Biochemist: One helical arginine stands out on this target, the S4 RNA-binding domain of small ribosomal subunit protein uS4 from Thermoplasma acidophilum: it meets an acidic side chain from each chain of our antibody Fv. Numbering is sequential along each chain.

The target: RRLQTIVFRKNLAISVRQARQLITHGHISVAGRRVTVPGMLVEAKDEDTIAYEENSPVANELHPI

The starting antibody: VH: QVQLQESGAGLVKPSETLSLTCGVAGGSFSLYYWSWIRQPPGKGLEWIGEISSDGGTYYNPSLKSRVTISVDTSKSQFSLKLSSVTAADTAVYYCARQSFLILLGGYFRYWGQGTLVTVSS VL: DIQMTQSPSILSASVGDRVTITCRASQSIYYNLAWYQQKPGKAPTLVIYDATKLQSGVPSRFSGTESGTEFTLTISSLQPDDFATYYCQQDYDDPLTFGQGTKLEIK

Computed backbone of the complex, before any changes:
Amino acid sequence: RRLQTIVFRKNLAISVRQARQLITHGHISVAGRRVTVPGMLVEAKDEDTIAYEENSPVANELHPI
Amino acid sequence: QVQLQESGAGLVKPSETLSLTCGVAGGSFSLYYWSWIRQPPGKGLEWIGEISSDGGTYYNPSLKSRVTISVDTSKSQFSLKLSSVTAADTAVYYCARQSFLILLGGYFRYWGQGTLVTVSS
Amino acid sequence: DIQMTQSPSILSASVGDRVTITCRASQSIYYNLAWYQQKPGKAPTLVIYDATKLQSGVPSRFSGTESGTEFTLTISSLQPDDFATYYCQQDYDDPLTFGQGTKLEIK
Repeated sequence: RRLQTIVFRKNLAISVRQARQLITHGHISVAGRRVTVPGMLVEAKDEDTIAYEENSPVANELHPI
Repeated sequence: QVQLQESGAGLVKPSETLSLTCGVAGGSFSLYYWSWIRQPPGKGLEWIGEISSDGGTYYNPSLKSRVTISVDTSKSQFSLKLSSVTAADTAVYYCARQSFLILLGGYFRYWGQGTLVTVSS
Repeated sequence: DIQMTQSPSILSASVGDRVTITCRASQSIYYNLAWYQQKPGKAPTLVIYDATKLQSGVPSRFSGTESGTEFTLTISSLQPDDFATYYCQQDYDDPLTFGQGTKLEIK
């Protein structure tokens, strides 16, 4: 599945569009690495590693849904 | 208060390039997405694309091959170029500010007044 | 692309009426919907965001609802200033798309 879709489904974004914006601005990590490609295909083994980048101010300001 | 104003030629010949500039006054230019939206006379609204203040773009796939949006942060301006225009590109063109980049949704609180661009021989 | 279909296309009503305009999304968009009001010769103005939240400065007679893929804009007691064209817009996925509009006319 595409990274932007999984970011949305894991409640890191309120929409798939917001997920794209978060990813392109470097706020999302996969397997501990920052990824800026919203269309990246994510393997099942890596889906649970998706998180906000640890230094991102977004991790402190976005409210979980 | 943020104010947006479109400017550019109101008449463009077919096959030429439509070019518009949006000036932004009265607010911060950083940390926002800026959009172009158009409305053919008597018809609905079509989103053209967006640009962030750092120059990242995303375009409506229906127009992507013909659209360029650019930003000049030193002038608090962003621009639209639409190449190879036809009569179907006749519309009122609006610039708009999306909500704050990463905290709010993709709706538009601030719009320019709009400028009519006519594509005609 | 997510298609937004509004109904009715034209709505005739009188001052004081309760009116409801409907917008249907072609897929789930959750609460990612906005409503705009547009008067002739003017830019659209935001009325509702996130499906149900009233934009600052908009009269409390305006409200929005969400039920699955169906969204409504309701004006509880229509005033003269409310005669305009209304558009919904989804902000769930790219490209952003608008409904075709509902013209609210004086009866």

Structural biologist: The structures and every effect on binding are computed, drawn from a prediction model's assessment of the interface rather than from measurement.

Biochemist: Take heavy-chain L101->N/L103->R with light-chain Y92->F. On the target, the first leucine touches H25, the second E61 and L62, and the tyrosine F8, S15, V16 and R17.

Structural biologist: This mutant is predicted to strengthen binding and becomes the reference, the design we build on and compare against. Heavy-chain N101 hydrogen-bonds to the target's H63 backbone, and R103 forms a salt bridge with target E61. Light-chain F92 keeps the tyrosine's contacts. The new polar pairings may help, but no replacement is isolated here.

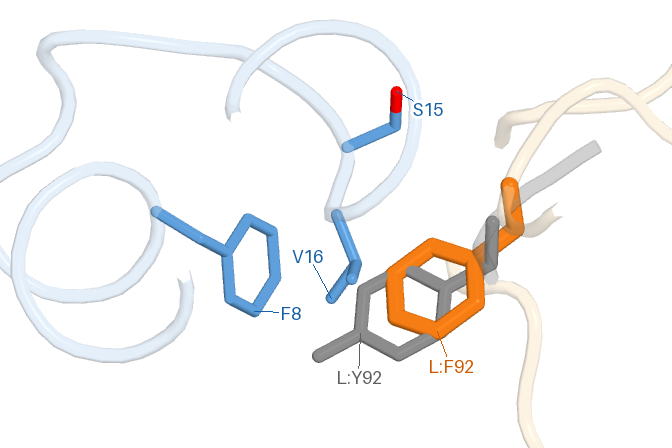
Light-chain Y92->F beside target F8, S15 and V16, with the old side chain gray, the new one orange and target residues blue. Only one of the repeated predictions is pictured each time, with dashes for its possible hydrogen bonds; the discussion ignores those that don't recur across predictions.

Biochemist: What about heavy-chain E50->Y/D54->Y? The glutamate forms salt bridges with target R17 and R20 and bonds to Q21; the aspartate bonds to target H25.

Structural biologist: Binding is predicted to weaken greatly, and the antibody cannot be placed reliably. Removing the charge that faces two arginines is a plausible cause, though either replacement could contribute.

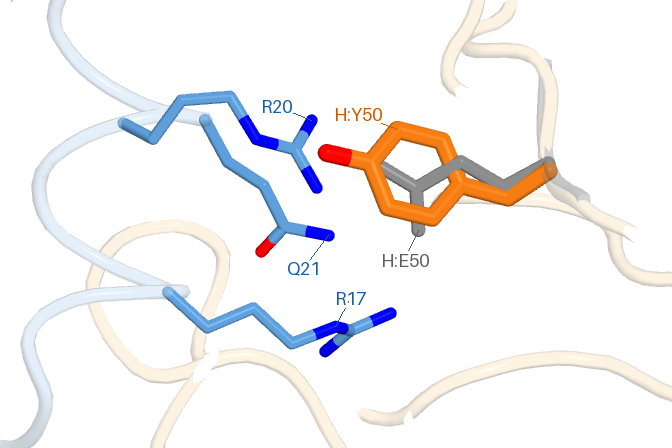
Heavy-chain E50->Y laid onto the earlier pose, with target R17, R20 and Q21.

Biochemist: And heavy-chain F100->M, where the ring rests against target L22 and V58?

Structural biologist: That is predicted to boost binding, so it joins the reference. Methionine only grazes target V58 and H63, while heavy-chain E50 gains packing against target Q21. These contacts don't clearly explain the gain.

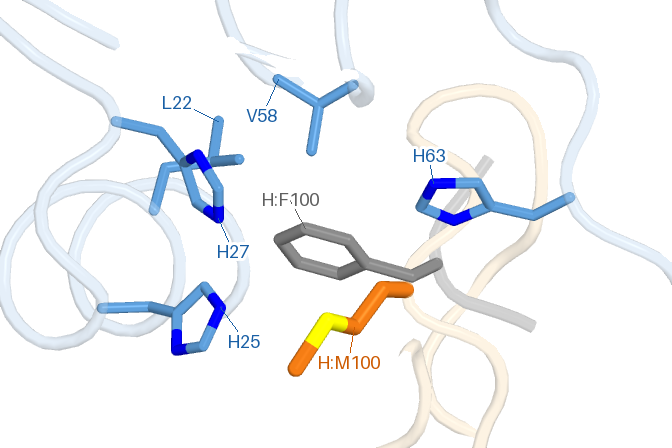
Heavy-chain F100->M near target L22, V58 and H63.

Biochemist: Consider heavy-chain Y58->L/M100->E with light-chain D93->Y. The tyrosine lies against target R20, the methionine skims V58 and H63, and the aspartate touches V16.

Structural biologist: Together they are predicted to diminish binding sharply. Both the leucine and the new tyrosine keep their predecessors' partners, but the glutamate finds no lasting contact. The antibody shifts, losing the bond from heavy-chain S52 to target H25. Charge may be unwelcome near that hydrophobic patch, although the three effects are inseparable.

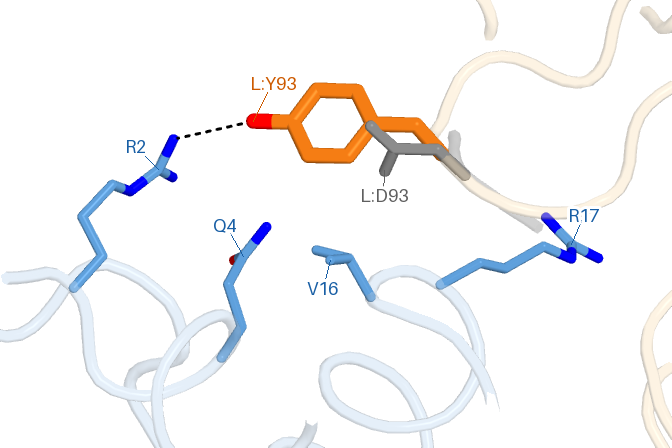
Light-chain D93->Y near target Q4, V16 and R17.

Biochemist: How does heavy-chain Y33->H/M100->V/I102->V fare? The tyrosine contacts target Q21, the methionine brushes V58 and H63, and the isoleucine nestles among Q18, L22, Y52 and V58.

Structural biologist: It is predicted to weaken binding severely, with no dependable arrangement of the complex. All three side chains shrink, so lost packing is a reasonable guess.

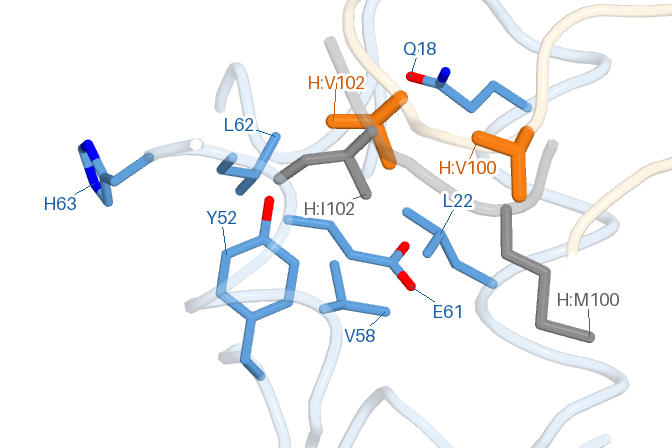
Heavy-chain M100->V/I102->V among target Q18, L22, Y52 and V58.

Biochemist: Suppose heavy-chain N101->L restores the original leucine. The asparagine lies against target H63 and bonds to its backbone.

Structural biologist: The reversal is predicted to diminish binding, so asparagine stays. Leucine touches target H63 and P64, but its side chain cannot hydrogen-bond, which suggests that a small polar group suits this loop better.

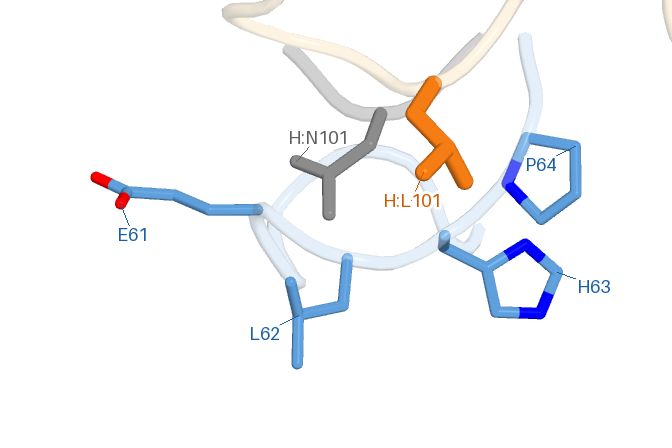
Heavy-chain N101->L beside target H63 and P64.

Biochemist: What of heavy-chain Y33->T/S52->D/N101->P? The tyrosine meets target Q21, the serine bonds to H25, and the asparagine to H63.

Structural biologist: This combination is predicted to weaken binding substantially. The antibody repositions: aspartate keeps the bond to target H25, but threonine scarcely reaches Q21 and proline has no consistent partner. Those two diminished contacts could account for it.

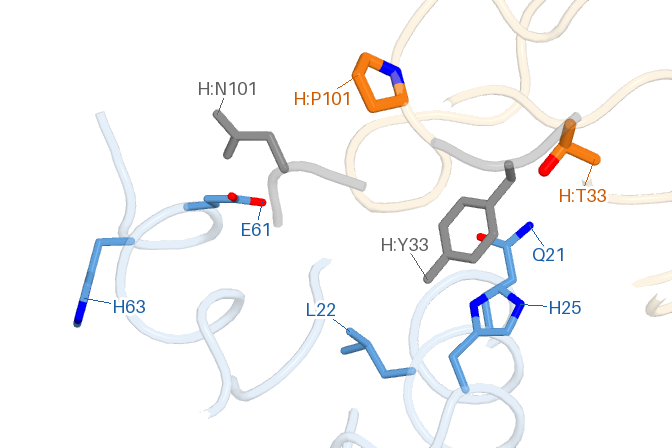
Heavy-chain Y33->T/N101->P with target Q21, H25 and H63.

Biochemist: And heavy-chain Y33->S/S99->K/G105->I? These residues respectively touch target Q21, bond to the P64 backbone and lightly brush I14.

Structural biologist: Binding is predicted to diminish steeply, and no trustworthy placement emerges. Losing a ring while enlarging two small CDR-H3 residues may spoil the fit, but there are no contacts to confirm that.

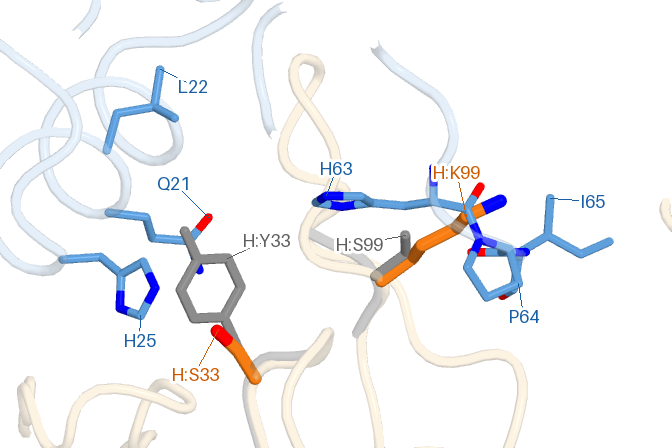
Heavy-chain Y33->S/S99->K laid onto the earlier pose, with target Q21, H25 and P64.

Biochemist: What does heavy-chain S52->D do alone? That CDR-H2 serine both touches and hydrogen-bonds to target H25.

Structural biologist: Alone, it is predicted to strengthen binding, and it enters the reference. Aspartate keeps both interactions, and heavy-chain E50 now also presses against that histidine, although heavy-chain Q98 loses its bond to target R17. A carboxylate may partner histidine better than a hydroxyl does. The earlier triple mutant evidently masked a useful replacement.

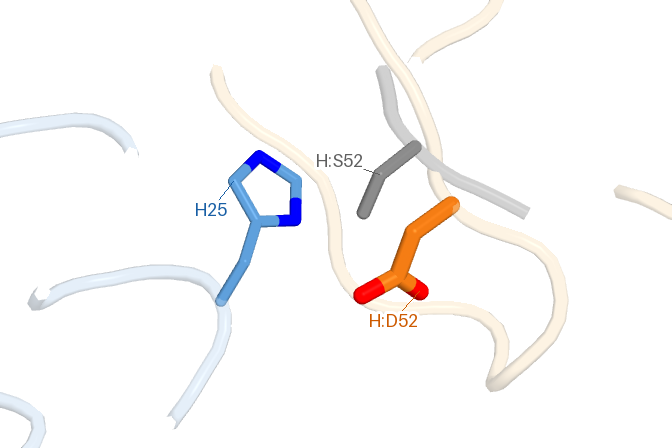
Heavy-chain S52->D beside target H25.

Biochemist: Take heavy-chain Q98->Y, in CDR-H3. The glutamine hydrogen-bonds to target Q21.

Structural biologist: Tyrosine is predicted to weaken binding greatly. It trades that bond for packing and bonding with target R17. Despite some gains elsewhere, heavy-chain L31 loses its hold on target P57 and H63, so the bulky ring probably disturbs the wider fit.

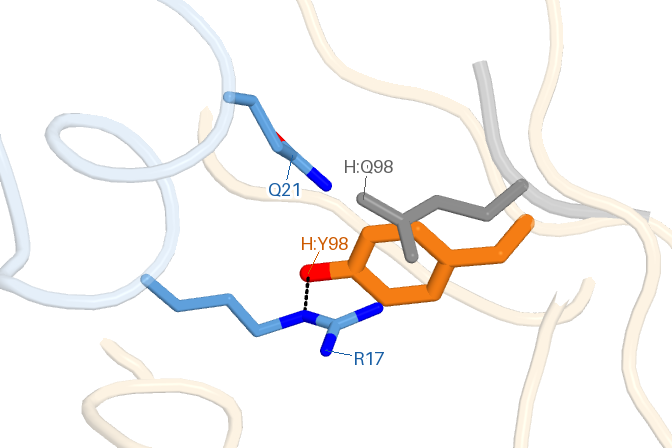
Heavy-chain Q98->Y with target R17 and Q21, the old binder laid onto the new pose.

Biochemist: How about heavy-chain N101->H with light-chain D94->E? The asparagine rests on target H63, and the aspartate pairs with R17 and R20.

Structural biologist: The pair is predicted to diminish binding markedly. Histidine still touches target H63 and bonds to the N60 backbone. However, target R20 loses its salt bridges to light-chain position 94 and heavy-chain E50, along with its packing against heavy-chain Y58. The longer acid may upset that network, though the histidine could share responsibility.

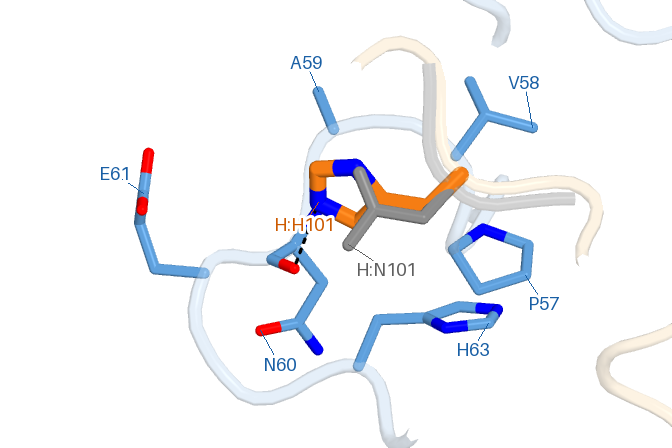
Heavy-chain N101->H near target N60, E61 and H63.

Biochemist: Consider heavy-chain G56->S/R109->Y. The glycine hardly reaches target H25, and the arginine leans on I65.

Structural biologist: These are predicted to boost binding, and both pass into the reference. Serine bonds to the target's T24 backbone, sits against H25 and bonds to it through its own backbone. Tyrosine retains the contact with target I65. Either the extra hydrogen bonds or an aromatic face against isoleucine could be responsible.

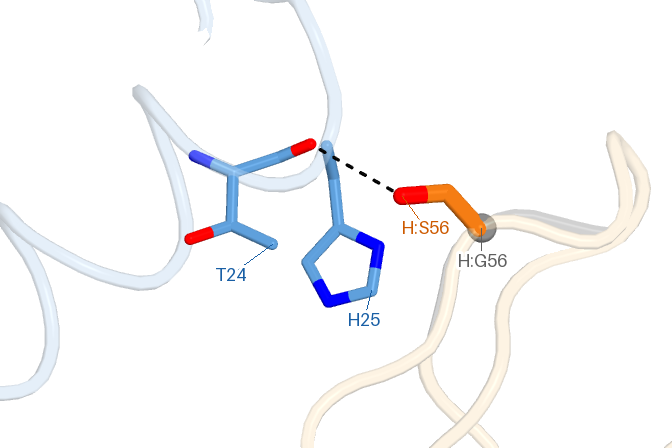
Heavy-chain G56->S beside target T24 and H25.

Biochemist: What happens with heavy-chain Y33->A/Y109->I and light-chain D93->T? The first tyrosine covers target Q21 and H25, the second touches I65, and the aspartate V16.

Structural biologist: They are predicted to weaken binding drastically, leaving the antibody's position uncertain. Removing two rings probably costs packing, but individual effects are unresolved.

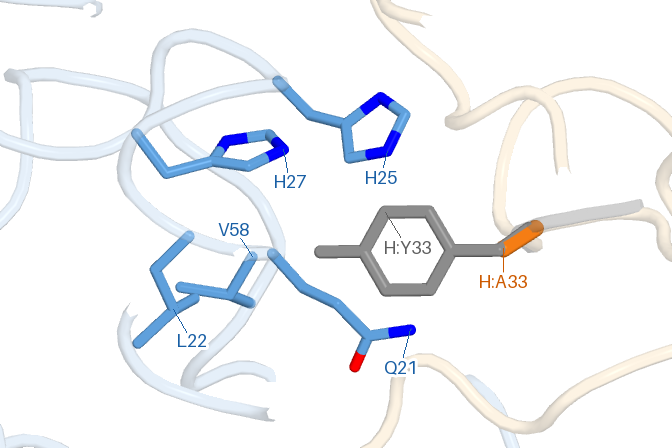
Heavy-chain Y33->A laid onto the earlier pose, with target Q21, L22 and H25.

Biochemist: And heavy-chain N101->R? Here the asparagine contacts target H63 and bonds to it through its own backbone.

Structural biologist: Arginine is predicted to diminish binding sharply. It bonds to the target's E61 backbone instead, and the heavy chain loses hydrogen bonds to target H25 and P64. Polarity alone seems insufficient; size probably matters too.

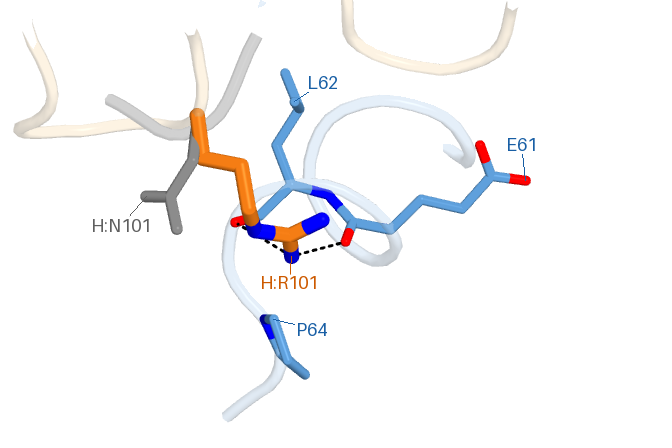
Heavy-chain N101->R with target E61, L62 and P64, the old binder laid onto the new pose.

Biochemist: What about heavy-chain Y33->S/N101->V? The tyrosine sits against target Q21 and H25, the asparagine against H63.

Structural biologist: Binding is predicted to weaken greatly, with no reliable docking arrangement. Serine lacks the ring's surface and valine the amide's polarity, and either loss might matter.

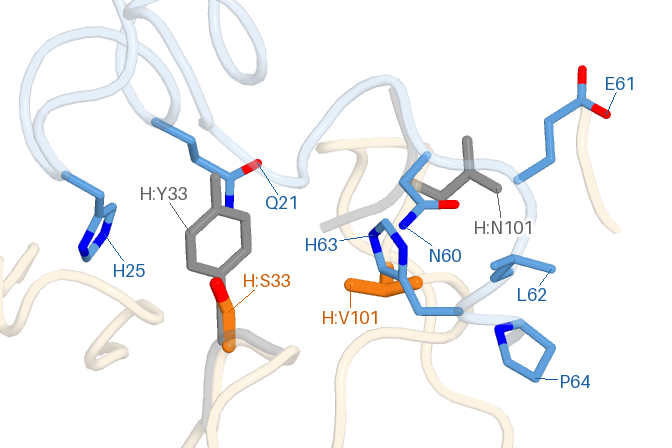
Heavy-chain Y33->S/N101->V laid onto the earlier pose, with target Q21, H25 and H63.

Biochemist: Which design comes out best overall?

Structural biologist: The one carrying heavy-chain S52->D/G56->S/F100->M/L101->N/L103->R/R109->Y and light-chain Y92->F. Together these are predicted to strengthen binding greatly over the start.

Its sequence: VH: QVQLQESGAGLVKPSETLSLTCGVAGGSFSLYYWSWIRQPPGKGLEWIGEIDSDGSTYYNPSLKSRVTISVDTSKSQFSLKLSSVTAADTAVYYCARQSMNIRLGGYFYYWGQGTLVTVSS VL: DIQMTQSPSILSASVGDRVTITCRASQSIYYNLAWYQQKPGKAPTLVIYDATKLQSGVPSRFSGTESGTEFTLTISSLQPDDFATYYCQQDFDDPLTFGQGTKLEIK

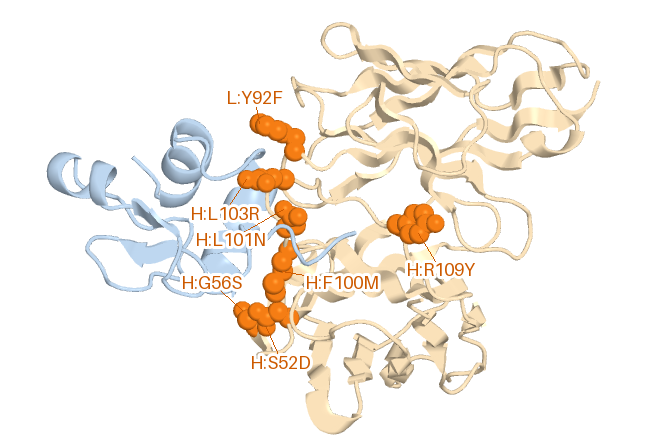
The whole final complex, target pale blue and binder pale orange, with side chains that differ from the start as orange spheres.

Biochemist: So what does this target want from a binder?

Structural biologist: Along the target's helix, the predictions favor acids and compact polar groups: heavy-chain E50 and light-chain D94 facing target R17 and R20, heavy-chain Q98 at target Q21, and heavy-chain D52 and S56 around target H25. Along its C-terminal loop, they favor the small amide of heavy-chain N101 at target H63, with heavy-chain R103 pairing with target E61.

Packing comes from aromatic and aliphatic side chains: heavy-chain Y33 on target Q21 and H25, heavy-chain I102 among target L22, Y52 and V58, heavy-chain Y109 on target I65, and light-chain F92 on target F8 and V16.

Single replacements argue against tyrosine at heavy-chain 98 and leucine or arginine at heavy-chain 101. Shrinking heavy-chain Y33, removing the charge of heavy-chain E50 or lengthening light-chain D94 also looks unfavorable in the predictions, though those changes appear only alongside others.